# Side-chain replacements in a minibinder against ribosomal protein bL17

The target was the bacterial large ribosomal subunit protein bL17.

Target sequence: MRHLKTGRKLNRTASHRKALFRNLAASLLSHESIKTTNPKALELRRVADRLISLAKSNTPHAIRLAFAYLRDKAVVKKLFTDIGGRYAGVNGGYTRVLKIGPRKGDAAPMAIIELTQRKDQKEREQERKQQKEKKQKKAKQEKAV

Starting binder sequence: DEEEEKEEEKKKAIEEFFKKMFKELIKYLENIDDDGDDDDEFINVIDKFEEKYDEYYRKVISQ

Here is the predicted structure of the unmutated complex.
């Protein structure tokens, strides 16, 4: 029986890291923008990209895999019913990381990691219109809507 | 060739079935209770959907 875990106390750091990123992923998907350290933001981006890719496939297998990682029905529900649909036409680039400099106290390098397609659809529509047109007939300074 | 048309029909049938099942799966997800008390029921339902996908795929592919 190789799944018995006797005498494996030396691996508690790996379990702590897994639980940490499970919680960070749930927080990111729930709040859609969170602040964390640079190293955590970079790793969380990989986790979030995988989860969002699962949500785009819209299969029972993908839901099972996402739940096995997240262990939270509410987050899985939001992931598959809401977030995944936002990225239906996009291949990659599901998150962005914005470096915000050192934290006071210990000077840890901090970042904001957020979904590129957030619930604030007005901000996303404006950015998408700029990308789609580049510079419509106007200068880049003002967009009427 | 007739063989190519038959393979295209299988592909379309699988796509239509998956599209139909996806609609039902999303409907289920939208109606689930966010409370964590029924995780076993959630998994059982997901497993039933997975079984339907697998059965249909095997049936079409084996033809």

All structures, and all judgements of whether binding rose, fell or held, were computed rather than measured.

## Step 1. Position 34

The starting binder, which served as the first reference, was changed from D to P at position 34. The predicted outcome was essentially unchanged affinity, and the replacement was not kept. In the loop between the binder's two helices, proline still lay against target A74 but could not form the aspartate's salt bridge to target K77. That charge pair therefore appeared dispensable.

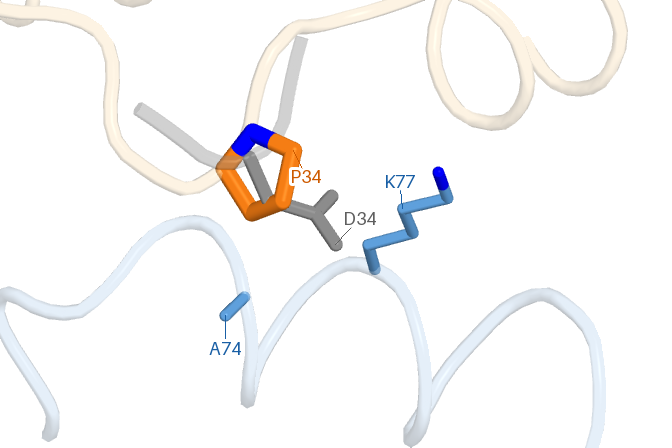
D to P at position 34 beside target A74 and K77, with the old side chain gray, the new one orange and target residues blue. Dashes in these pictures mark polar contacts in a single prediction; the description keeps to bonds found in a majority of the models.

## Step 2. Positions 25, 30 and 42

The replacements were L to V at position 25, E to N at 30 and F to W at 42. The set was a predicted loser for binding. Originally, binder L25 had touched target P60 and I63, binder E30 target K77 and T81, and binder F42 target F67 and K73. The variant could not be placed reliably, so the cause remained unresolved.

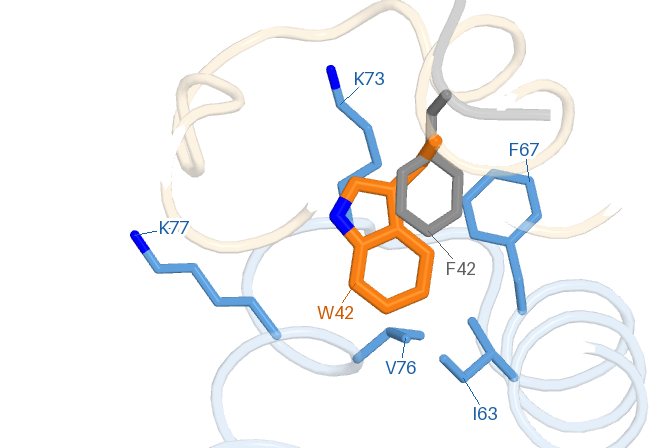
F to W at position 42, overlaid on the reference pose near target I63, F67 and K73.

## Step 3. Positions 25, 29 and 39

This variant carried L to S at position 25, L to T at 29 and D to Y at 39. It was expected to bind less tightly than the reference. Both leucines had rested on target I63, while the aspartate had paired with target K73. No dependable complex emerged, but smaller polar residues and a missing charge could each have weakened the fit.

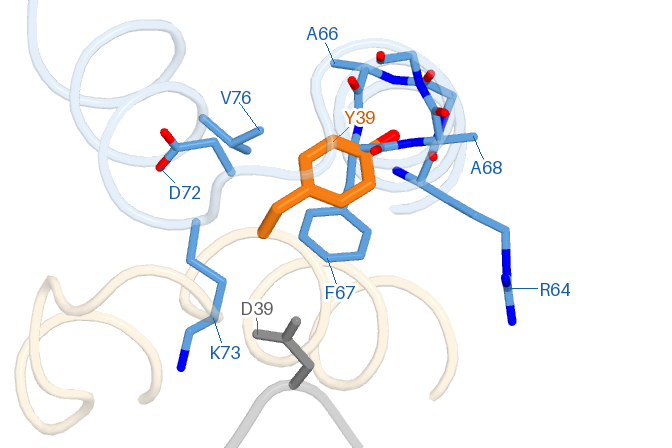
D to Y at position 39, overlaid on the reference pose near target F67 and K73.

## Step 4. Position 38

For D to W at position 38, the prediction was a large loss of affinity. The loop aspartate had formed a salt bridge with target K73, and the variant's position on the target was uncertain. Either the lost charge or the bulk of tryptophan may have been responsible.

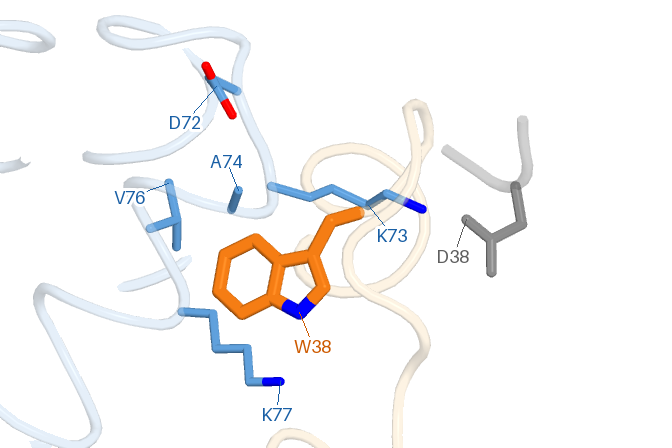
D to W at position 38, overlaid on the reference pose near target D72, K73 and A74.

## Step 5. Positions 22, 34 and 40

F to Y at position 22 was combined with D to P at 34 and D to R at 40. The combination was a predicted winner and became the reference. The tyrosine kept the ring's contact with target N58 and also reached T59. The proline lay against target K73 and A74, while position 40 made no lasting contact before or after.

Elsewhere, binder D37 gained a backbone hydrogen bond to target K73, and binder E50 lost its salt bridge to target R64. Since proline alone had been neutral, the gain probably required at least one of its companions.

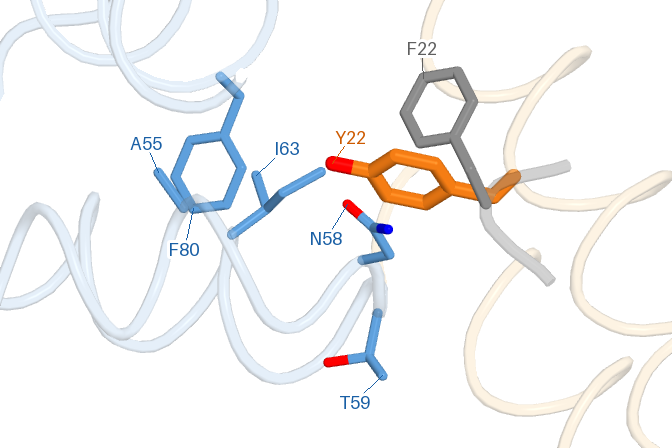
F to Y at position 22, with target N58, T59 and I63.

## Step 6. Position 37

Taken alone, V in place of D at position 37 was predicted to tighten binding, and it was carried forward. Both residues made a backbone hydrogen bond to target K73, and binder I26 lost a contact with target T81, so the contacts did not explain the gain. Removing one charge from a run of aspartates may have eased repulsion within the binder.

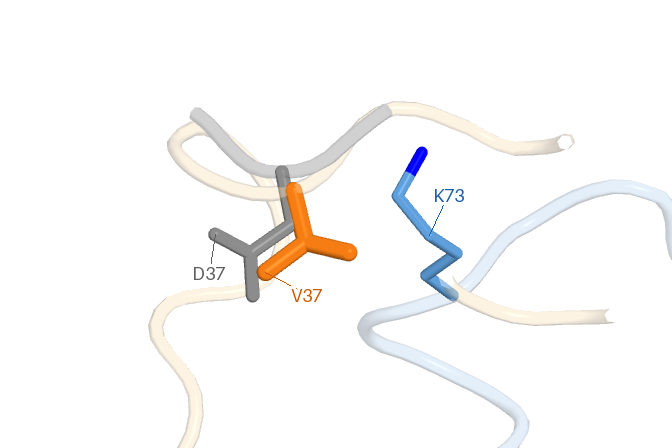
D to V at position 37, with target K73.

## Step 7. Positions 25, 32 and 49

The replacements were L to A at position 25, I to M at 32 and F to K at 49. The computed outcome was a loss of affinity. Alanine only grazed target I63, where leucine had covered both P60 and I63. Lysine remained against target P60, but binder Y53 lost contact with it. Added packing by the methionine on target K73 and K77 apparently could not offset a thinner nonpolar cover around P60.

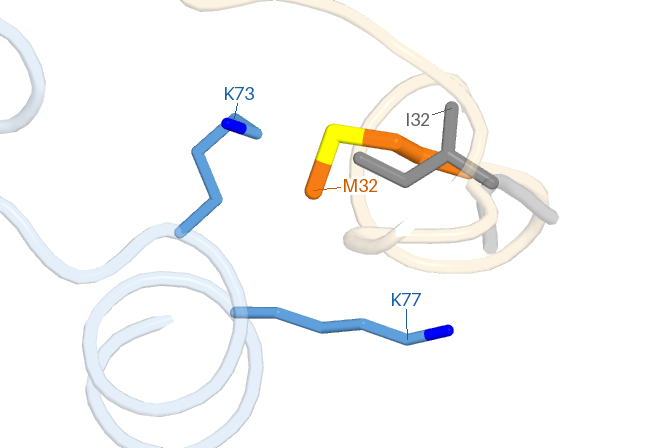
I to M at position 32, with target K73 and K77.

## Step 8. Positions 23, 29 and 53

This step joined K to E at position 23, L to I at 29 and Y to W at 53. It proved about neutral for predicted binding and was not kept. Position 23 stayed off the interface, residue 29 moved from target T81 to I63 and K77, and the tryptophan added target T59 to the existing P60 contact. Binder E50 regained its salt bridge to target R64, while binder I46 left target P60, so gains and losses may have cancelled.

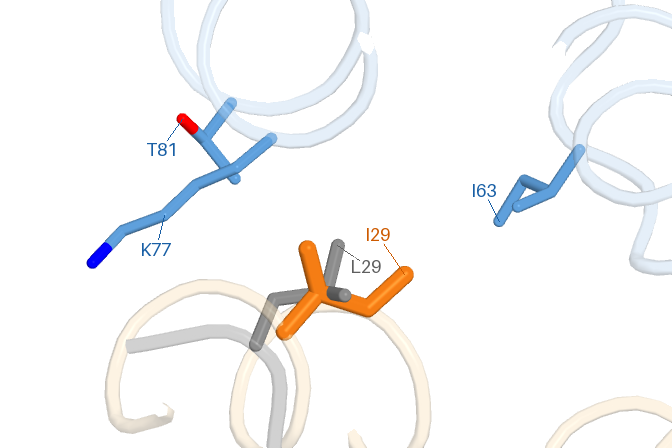
L to I at position 29 near target I63, K77 and T81, with the old binder overlaid on the new pose.

## Step 9. Positions 22, 29 and 46

The variant contained Y to F at position 22, L to M at 29 and I to F at 46. As modelled, it bound far less tightly than the reference. Residue 22 lost target T59, and residue 29 shifted from target T81 to V76 and K77. Residue 46 still met target P60 and I63, but binder F49 and E50 lost their packing on target P60 and H61, respectively. The larger ring at 46 may have displaced these neighbours, although its effect was not isolated.

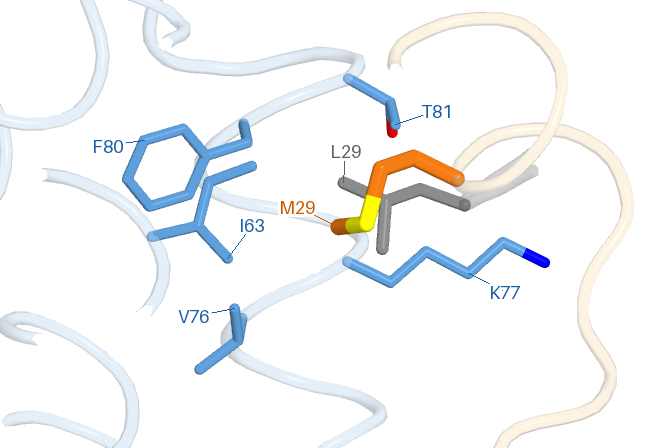
L to M at position 29, with target V76, K77 and T81.

## Step 10. Positions 34, 39 and 43

For P to L at position 34, D to N at 39 and I to H at 43, the predicted outcome was a steep fall in affinity. The proline had touched target K73 and A74, and binder D39 and I43 had both rested on target F67. No trustworthy arrangement was obtained, but neutral asparagine could not have preserved the aspartate's salt bridge to target K73.

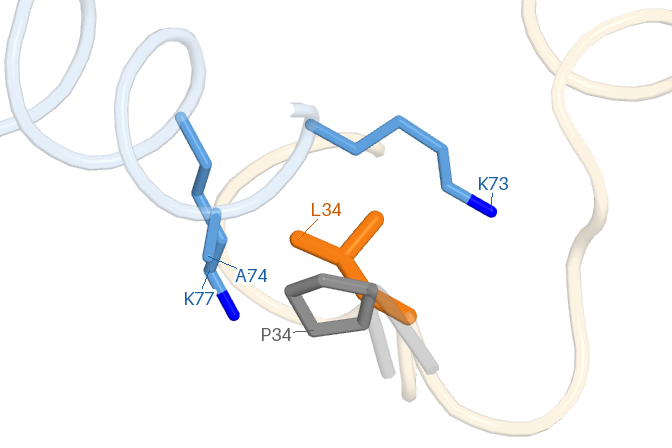
P to L at position 34, with target K73, A74 and K77.

## Step 11. Positions 32, 37 and 38

The loop received I to K at position 32, V to L at 37 and D to S at 38. This set lost out in predicted binding. Residues 32 and 37 kept their backbone hydrogen bonds to target K77 and K73, and residue 38 only brushed K73 before and after, leaving little explanation in these contacts. A less negative loop may have suited the two target lysines less well.

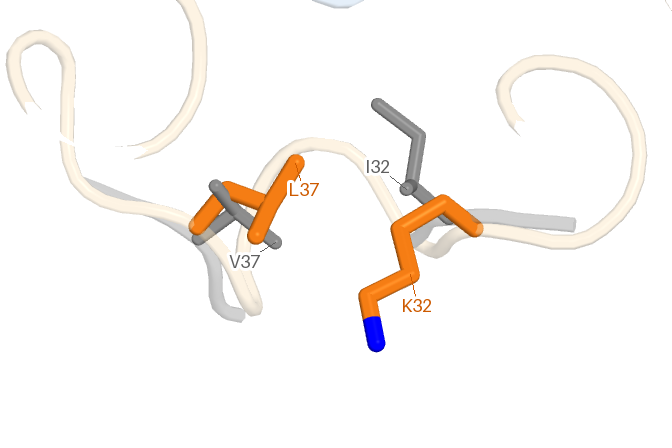
I to K at position 32 and V to L at position 37, with no target residue near enough to be drawn.

## Step 12. Positions 39, 47 and 50

The second helix received D to E at position 39, D to M at 47 and E to K at 50. This variant was expected to bind much more weakly than the reference. The original acids had engaged target K73, R64 and H61, respectively. The new contacts could not be established, but removing both acids near target R64 and adding a lysine plausibly spoiled the charge match.

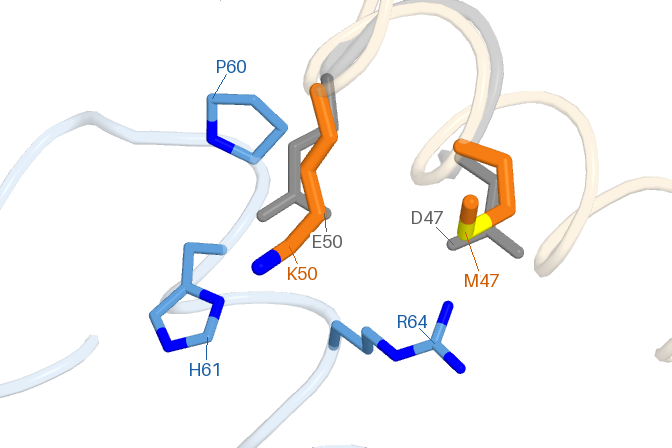
E to K at position 50 and D to M at position 47, overlaid on the reference pose near target P60, H61 and R64.

## Step 13. Positions 25, 46 and 49

The replacements were L to I at position 25, I to M at 46 and F to S at 49. The prediction was a large loss of affinity. Residue 25 lost target I63, and residue 46 exchanged target P60 for R64. Serine still touched target P60 but offered far less nonpolar surface than phenylalanine, suggesting that the patch at P60 and I63 was poorly filled.

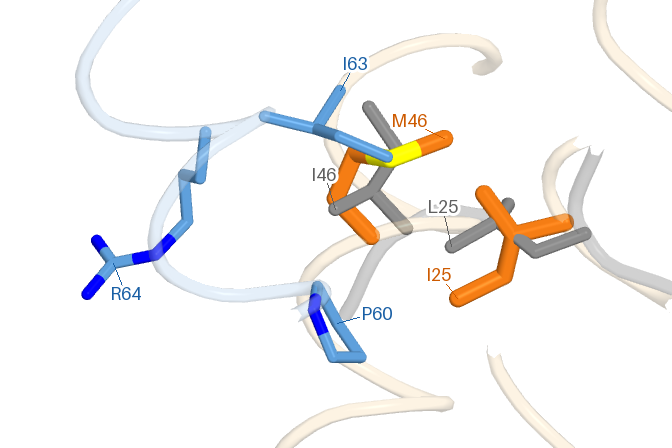
I to M at position 46 and L to I at position 25, with target P60, I63 and R64.

## Step 14. Positions 22, 34 and 46

Y to T at position 22 accompanied P to E at 34 and I to M at 46. Together they were a setback for computed binding. Threonine scarcely reached target N58, whereas tyrosine had covered N58 and T59. The glutamate restored a salt bridge to target K77 and the methionine added target R64, but these gains may have been outweighed by losing the aromatic ring or proline's rigidity.

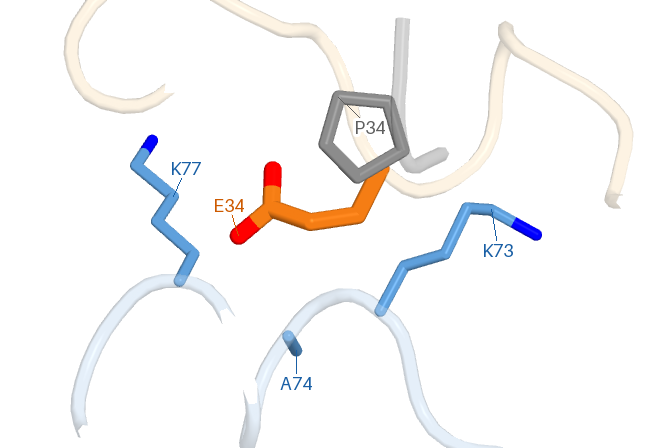
P to E at position 34, with target K73, A74 and K77.

## Step 15. Positions 36, 47 and 53

This variant carried G to K at position 36, D to R at 47 and Y to W at 53. It was predicted to bind more tightly and became the reference. The tryptophan spread across target T59, P60 and H61, where tyrosine had met only P60. Neither new basic residue contacted the target steadily, and the salt bridge to target R64 passed from binder position 47 to E50. The broader ring plausibly helped, but it had also appeared in the neutral step 8 and could not take sole credit.

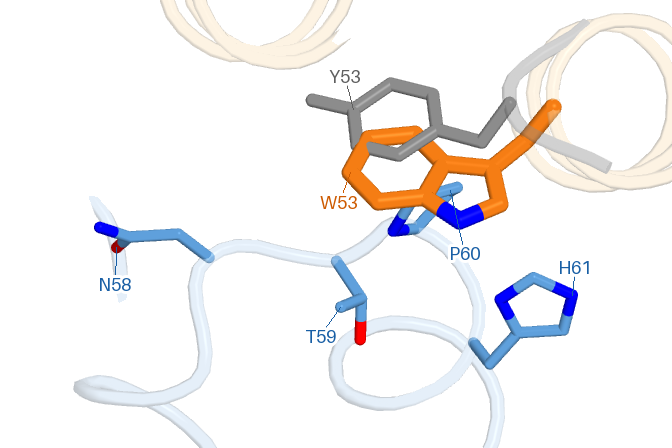
Y to W at position 53 near target T59, P60 and H61, with the old binder overlaid on the new pose.

## Step 16. Positions 15, 18 and 29

For E to R at position 15, F to N at 18 and L to I at 29, the computed outcome was a large drop in affinity. Positions 15 and 18 had no persistent target contact in either design, and residue 29 added target K77 to T81. Binder W53 lost target T59 and H61, and binder R47 approached the like-charged target R64. Because isoleucine had been tolerated in step 8, a disturbance of the binder's own fold on losing F18 was one possible cause.

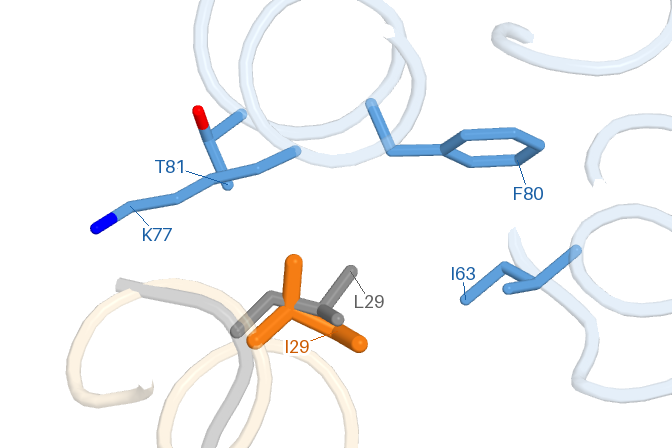
L to I at position 29, with target I63, K77, F80 and T81.

## Step 17. Positions 22, 30 and 39

The replacements were Y to S at position 22, E to Q at 30 and D to W at 39. The set was a heavy loser in predicted binding. Serine traded packing on target N58 and T59 for a hydrogen bond to the N58 backbone, while glutamine preserved the contacts with target K77 and T81. Tryptophan stayed on target F67 but gave up the salt bridge to K73, leaving positions 22 and 39 as the likelier causes.

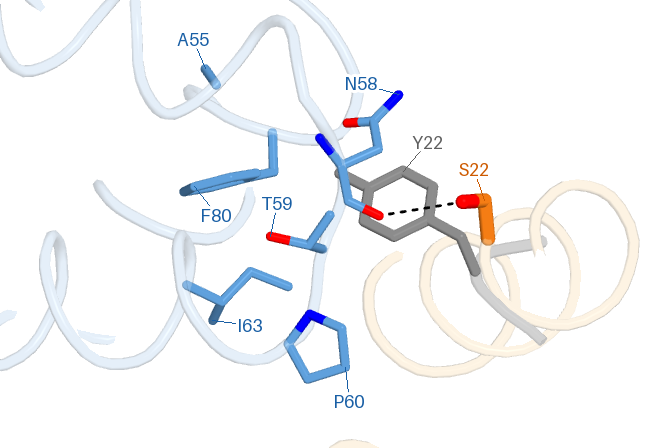
Y to S at position 22, with target N58, T59 and P60.

## The resulting design and the target's preferences

The best design came from step 15 and was predicted to bind far better than the start. It carried Y22, P34 and R40 from step 5, V37 from step 6, and K36, R47 and W53 from step 15.

Final binder sequence: DEEEEKEEEKKKAIEEFFKKMYKELIKYLENIDPDKVDDREFINVIRKFEEKWDEYYRKVISQ

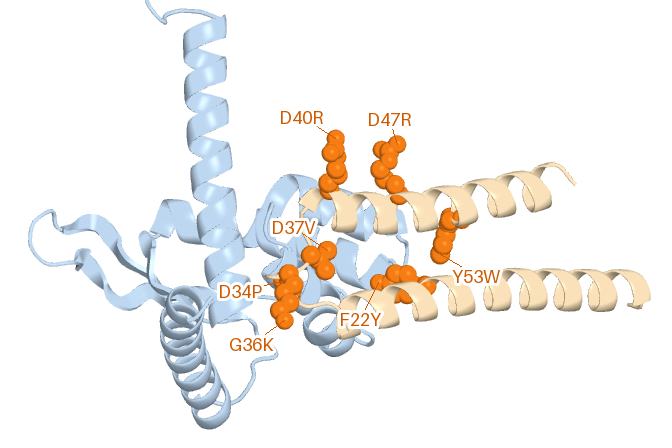
The final complex, with the target pale blue, the binder pale orange and side chains that differ from the start as orange spheres.

The predictions favored broad nonpolar cover of the target from N58 to I63, with binder Y22 and W53 supplying large rings and L25, I46 and F49 packing around target P60 and I63. Binder F42 and I43 covered target F67, while binder I26 and L29 met target F80 and T81.

They also favored acids at particular sites, with binder D39 facing target K73 and binder E50 facing target R64. Acids at binder positions 34, 37, 40 and 47 were dispensable in the combinations kept, and the loop held target K73 and K77 through backbone hydrogen bonds and the packing of binder P34.

The predictions argued against small residues at binder positions 22 and 25, polar ones at 18 and 49, longer or bulkier ones at 46, any of the replacements tried at 39, lysine at 50 and tryptophan at 38. Only the last was tested alone, so the other warnings remained inferences from combined replacements.